The binder covers a patch of its target where loops rich in methionine and proline lie beside a helix, making a largely hydrophobic surface dotted with acidic side chains. The target is a MIP18 family-like domain-containing protein from Bacteroidota, and the binder is a nanobody. Every structure and binding effect described here comes from computation rather than measurement.

Target sequence: MTFDENDKNYDFQRRAEMVLYEVMDPELMVNIIDLGLVYDIDFPAEDKVHVLMTLTSPFCPMGDAIKMGVTNALEKEFPEIEVEIELTFEPAWNYDFVSPEGMMELQNR

Starting nanobody: QLQLVESGGGLVQPGGSLRLSCEASGFTLSLYVMGWYRQAPGKQRELVAFISPVGFTQYADSVKGRFTISRDNAKNTVYLQMNSLRPEDTAIYYCAAFRRVGGEAEDYWGKGTPVTVSS

Numbering runs sequentially along each chain and follows no antibody scheme. Each step makes replacements in the parent, meaning the best nanobody so far.

## Step 1: Ala105Arg

Ala105, in the binder's CDR3 loop, rests against target Phe59. With arginine there, the modelled interaction gets much weaker, and no reliable pose emerges. A long, charged side chain probably suits this hydrophobic spot poorly.

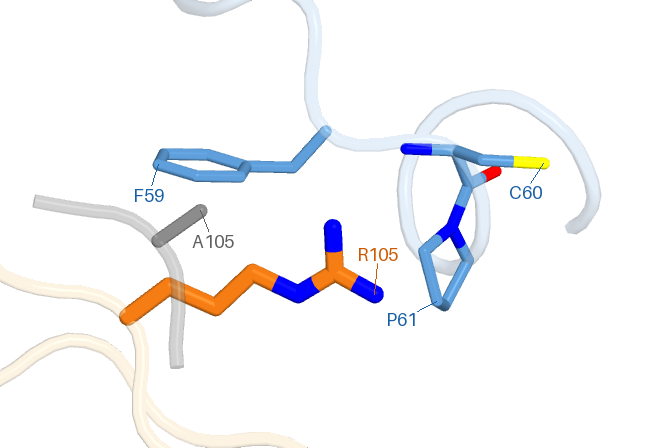
Ala105Arg near target Phe59, Cys60 and Pro61, with the old side chain gray, the new one orange and target residues blue. Throughout, dashed lines are the polar contacts of just the one model drawn; the description keeps to bonds found in a majority of the models.

## Step 2: Phe50Trp/Ser52Ile

In CDR2, Phe50 lies against target Pro26, Ala65 and Met68, and Ser52 touches the same proline. Enlarging both weakens the modelled interaction sharply. The binder cannot be placed with confidence; crowding around target Pro26 is plausible, though either replacement could be responsible.

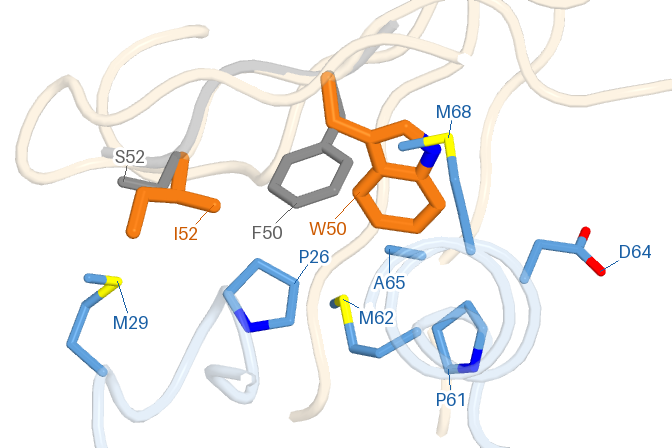
Phe50Trp/Ser52Ile laid onto the parent's pose, with target Pro26, Ala65 and Met68.

## Step 3: Phe50Leu/Phe56Asp

Binder Phe50 bridges target Pro26 and the helix, while Phe56, also in CDR2, meets target Met24 and Met29. The predicted interaction becomes far weaker, leaving the pose uncertain. Removing two rings likely costs hydrophobic contact, and aspartate is an unpromising partner for methionines.

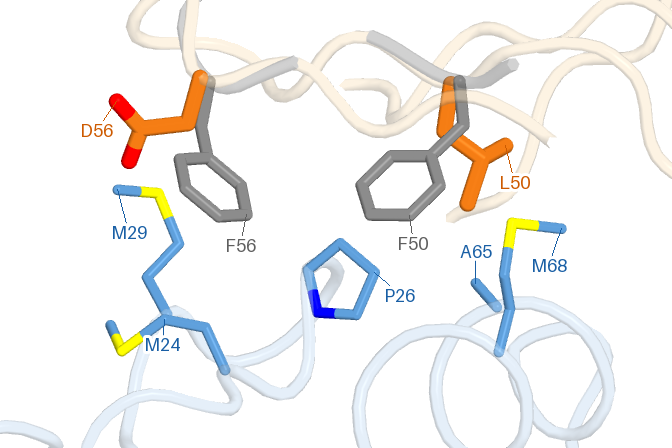
Phe50Leu/Phe56Asp among target Met24, Pro26, Met29, Ala65 and Met68.

## Step 4: Phe56Ile

This time only the binder ring against target Met24 and Met29 changes. Isoleucine makes the modelled interaction much weaker, with no dependable pose. Hydrophobic character alone seems insufficient: a short, branched chain lacks the ring's reach and flat face.

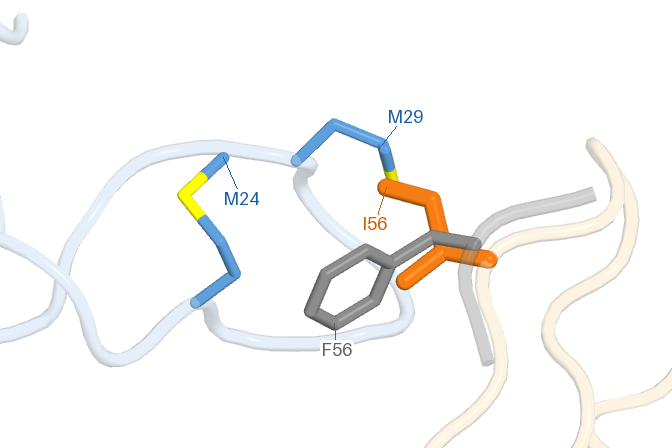
Phe56Ile beside target Met24 and Met29.

## Step 5: Pro53Ala/Phe56Leu

Binder Pro53 only grazes target Pro26, while binder Phe56 covers the two methionines. The computed interaction weakens, and the new contacts cannot be trusted. Leucine may be another poor substitute for the ring, although losing proline could also loosen CDR2.

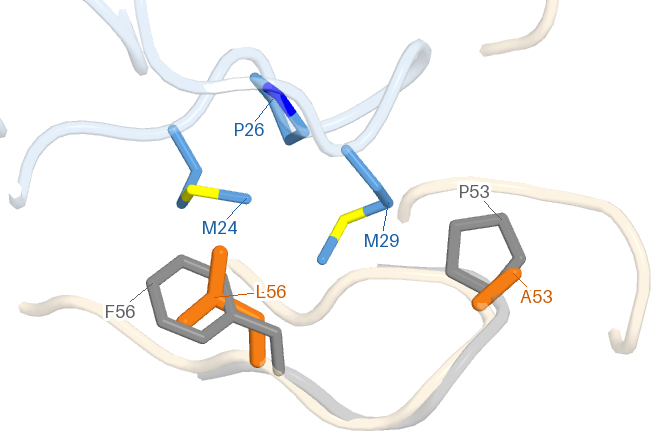
Pro53Ala/Phe56Leu with target Met24, Pro26 and Met29.

## Step 6: Tyr59Phe/Arg99Leu

Tyr59 in CDR2 hydrogen-bonds through its backbone to target Asn72, and Arg99 in CDR3 brushes target Glu27 and Met62. Replacing both leaves a far weaker modelled interaction and no clear pose. The parent's contacts do not explain so large a loss.

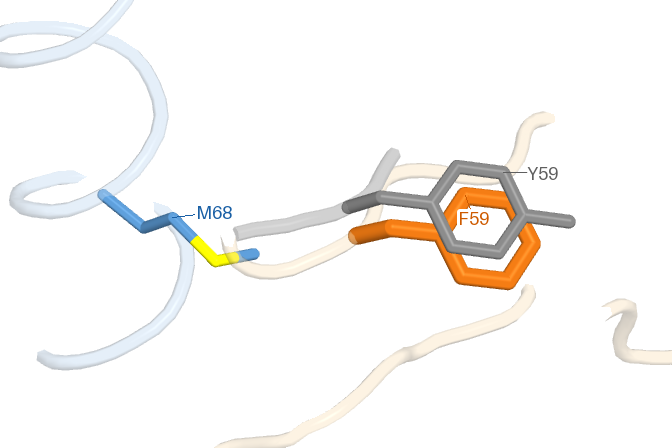
Tyr59Phe next to target Met68.

## Step 7: Phe56Tyr

A hydroxyl is added to the binder ring that lies on target Met24 and Met29. The modelled interaction gets much stronger, and this variant becomes the parent.

Tyr56 keeps both methionine contacts, reaches target Pro26 and hydrogen-bonds to the backbone of target Met24. Binder Gln58 also gains a hydrogen bond to target Asn72. The likely advantage is that tyrosine preserves the aromatic face that methionines pack well against while adding a polar anchor.

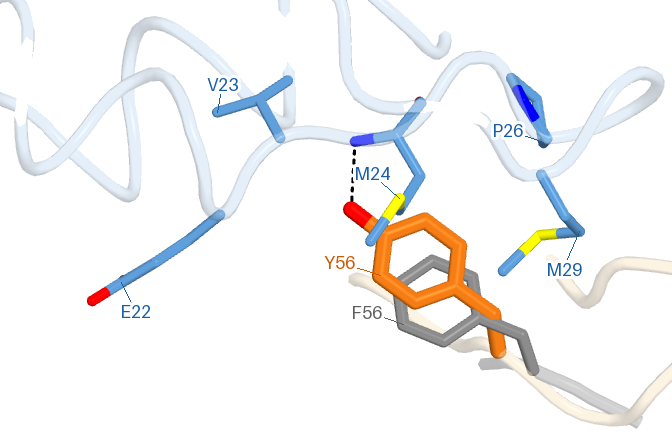
Phe56Tyr with target Glu22, Val23, Met24, Pro26 and Met29.

## Step 8: Phe98Trp

Phe98 in CDR3 sits against target Pro61 and Met62. With tryptophan the predicted interaction is essentially unchanged, so the parent stays. The larger ring touches the same pair, while binder Val33 loses target Met62, suggesting that the added bulk buys nothing in this setting.

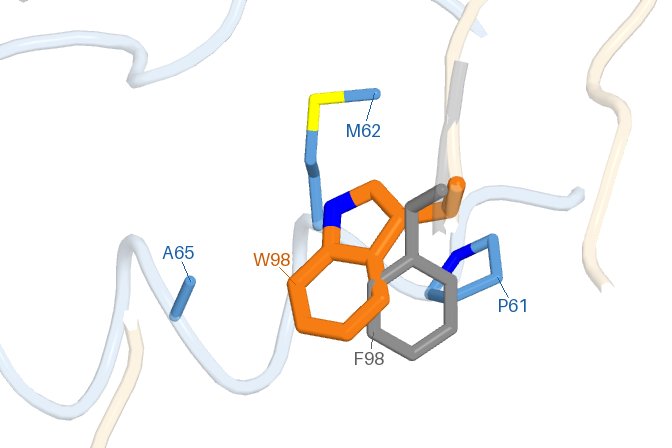
Phe98Trp beside target Pro61, Met62 and Ala65.

## Step 9: Gln58Lys/Tyr59Phe

Binder Gln58 contacts target Met68 and Gly69, and both it and the backbone of binder Tyr59 hydrogen-bond to target Asn72. The modelled interaction weakens greatly, without a credible pose. Lysine may fail to reproduce glutamine's hydrogen bonding, but Tyr59Phe, also present in step 6, could contribute.

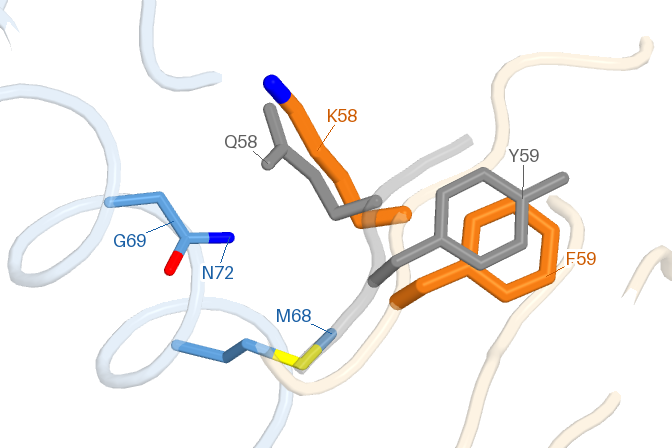
Gln58Lys/Tyr59Phe facing target Met68, Gly69 and Asn72.

## Step 10: Val54Tyr/Tyr59Lys

Val54 in CDR2 touches target Met29, and binder Tyr59 makes its backbone bond to target Asn72. The computed interaction holds about level, and the parent is retained. Both contacts survive, which fits the idea that a backbone bond can tolerate a different side chain.

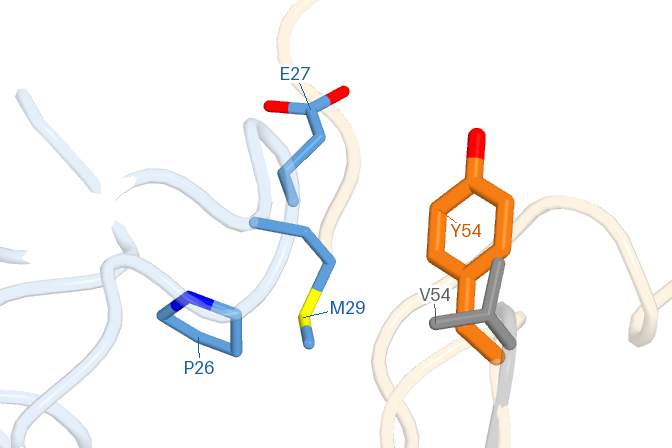
Val54Tyr near target Pro26, Glu27 and Met29.

## Step 11: Val33Pro

Val33 in CDR1 nestles against target Pro26, Glu27 and Met62. Proline gives a much weaker modelled interaction and an unresolved pose. It restricts the backbone and removes an amide hydrogen, so it may distort this part of the binder.

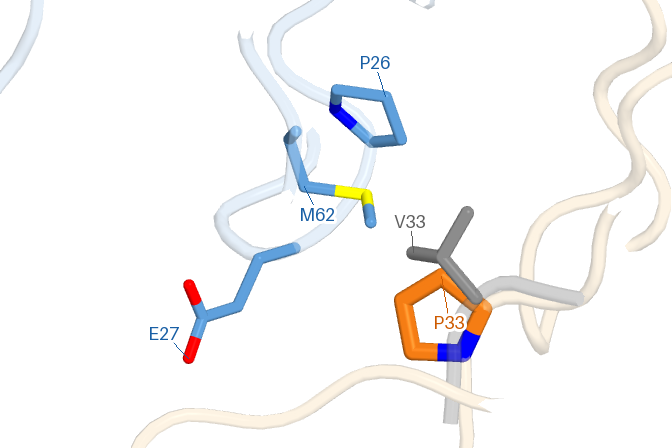
Val33Pro with target Pro26, Glu27 and Met62.

## Step 12: Val33Phe

The same valine, touching target Pro26, Glu27 and Met62, now becomes an aromatic residue. The predicted interaction gets weaker.

Phe33 keeps those partners, but its neighbors shift. Binder Phe50 trades target Met68 for Met62, Ser52 loses target Pro26, and Val54 loses target Met29. The bulk appears to unsettle CDR2, despite a new hydrogen bond from binder Gln58 to the backbone of target Ala65.

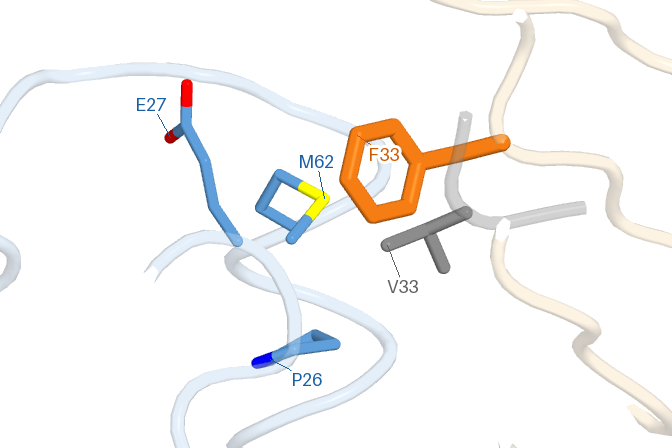
Val33Phe with target Pro26, Glu27 and Met62.

## Step 13: Arg100Glu/Ala105Tyr

Arg100 in CDR3 forms salt bridges with target Asp25 and Glu27, a backbone hydrogen bond to that glutamate and a hydrogen bond to target Thr56. Binder Ala105 touches target Phe59 and Pro61. Together the replacements strengthen the modelled interaction, and both carry forward.

Tyr105 spreads across target Ser57, Phe59, Cys60 and Pro61 and hydrogen-bonds to Thr56. Binder Glu100 gives up the salt bridges and puts a negative charge near target Glu27. The tyrosine's packing plausibly outweighs that cost, but neither replacement is tested alone.

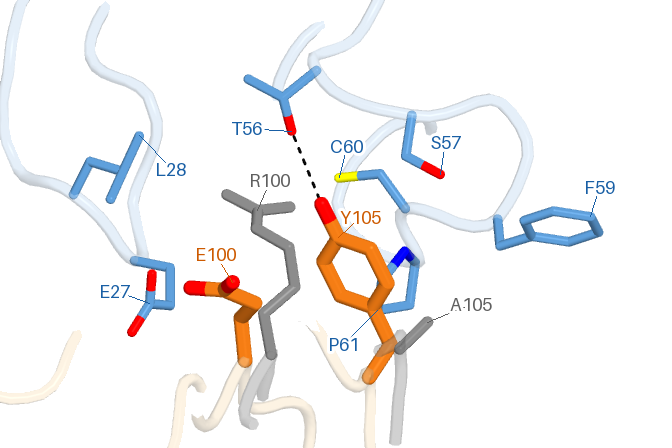
Arg100Glu/Ala105Tyr among target Glu27, Thr56, Ser57, Phe59 and Pro61.

## Step 14: Phe50Leu/Tyr105Asn

Binder Phe50 contacts target Pro26, Ala65 and Met68, while Tyr105 covers the target loop around Phe59. Shrinking both makes the modelled interaction far weaker.

Leu50 no longer reaches target Met68, and Asn105 only skims target Ser57 and Phe59. Binder Tyr56 and Gln58 also lose their hydrogen bonds to the target. Reduced packing probably loosens the wider interface, though each replacement's share is unknown.

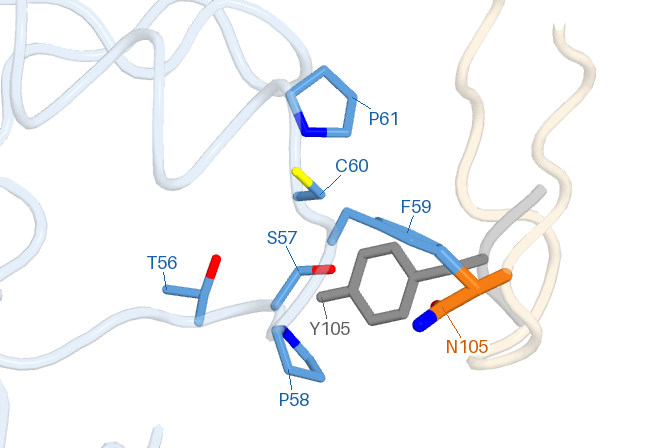
Tyr105Asn along the target stretch from Thr56 to Pro61.

## Step 15: Phe98Trp

Binder Phe98 still touches target Pro61 and Met62, but the parent now carries Glu100 and Tyr105. Here the modelled interaction gets stronger, and tryptophan is kept.

Trp98 contacts target Phe59 and Pro61. Binder Asp107 also reaches target Phe59, and binder Lys64 meets target Asn72. Tyr105 takes over from Val33 in touching target Met62, while losing target Cys60 and the bond to Thr56. The contrast with step 8 suggests that the larger ring's value depends on its CDR3 neighbors.

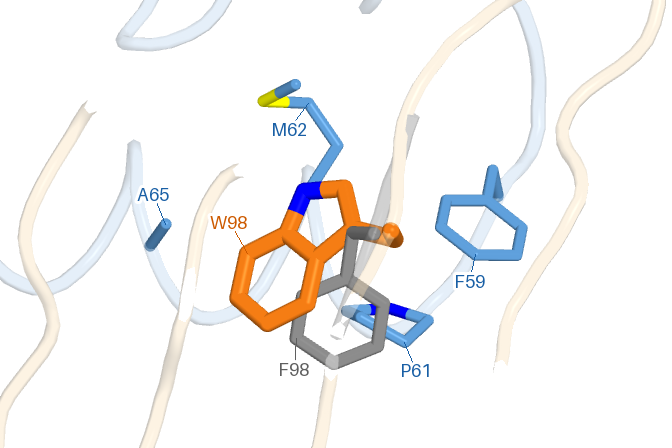
Phe98Trp beside target Phe59, Pro61, Met62 and Ala65.

## Step 16: Tyr56Val

Binder Tyr56 lies on target Met24, Pro26 and Met29 and bonds to the Met24 backbone. Valine weakens the predicted interaction severely. It scarcely reaches target Met29 and cannot make the hydrogen bond, supporting the inference that this site favors a long aromatic side chain.

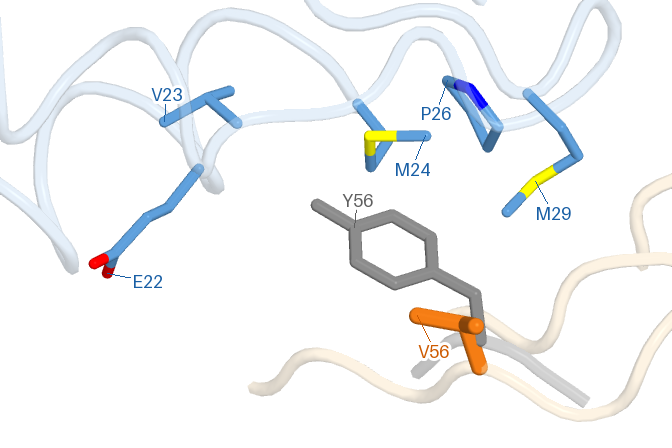
Tyr56Val near target Met24, Pro26 and Met29.

## What this target wants

The best design carries Phe56Tyr/Phe98Trp/Arg100Glu/Ala105Tyr. Its modelled interaction is much stronger than the starting nanobody's, and its interface is predicted with confidence.

Final sequence: QLQLVESGGGLVQPGGSLRLSCEASGFTLSLYVMGWYRQAPGKQRELVAFISPVGYTQYADSVKGRFTISRDNAKNTVYLQMNSLRPEDTAIYYCAAWREVGGEYEDYWGKGTPVTVSS

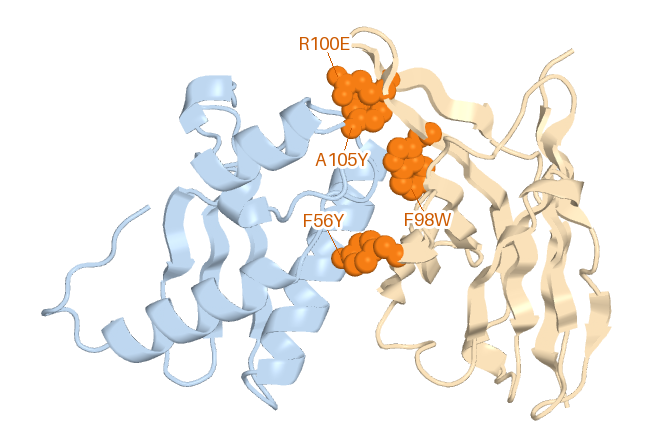
The whole final complex, with the target pale blue, the binder pale orange and side chains that differ from the start as orange spheres.

The predictions favor aromatic side chains on the target's hydrophobic patches. The clearest case is tyrosine at binder position 56, which covers target Met24 and Met29 and bonds to the backbone. Around target Phe59 they favor binder Trp98 with Tyr105, a pairing seen only alongside Glu100, whose own benefit is unproven.

Between these patches, the models prefer a compact valine at binder position 33. They also support keeping Phe50 and the hydrogen-bonding Gln58, though both change only in paired replacements. Framework residues Tyr37 and Leu47 contact the target helix around Asp64 and go untested.

The changes to avoid, by these predictions, are non-aromatic residues at binder position 56, proline or a bulky ring at 33, and arginine at 105.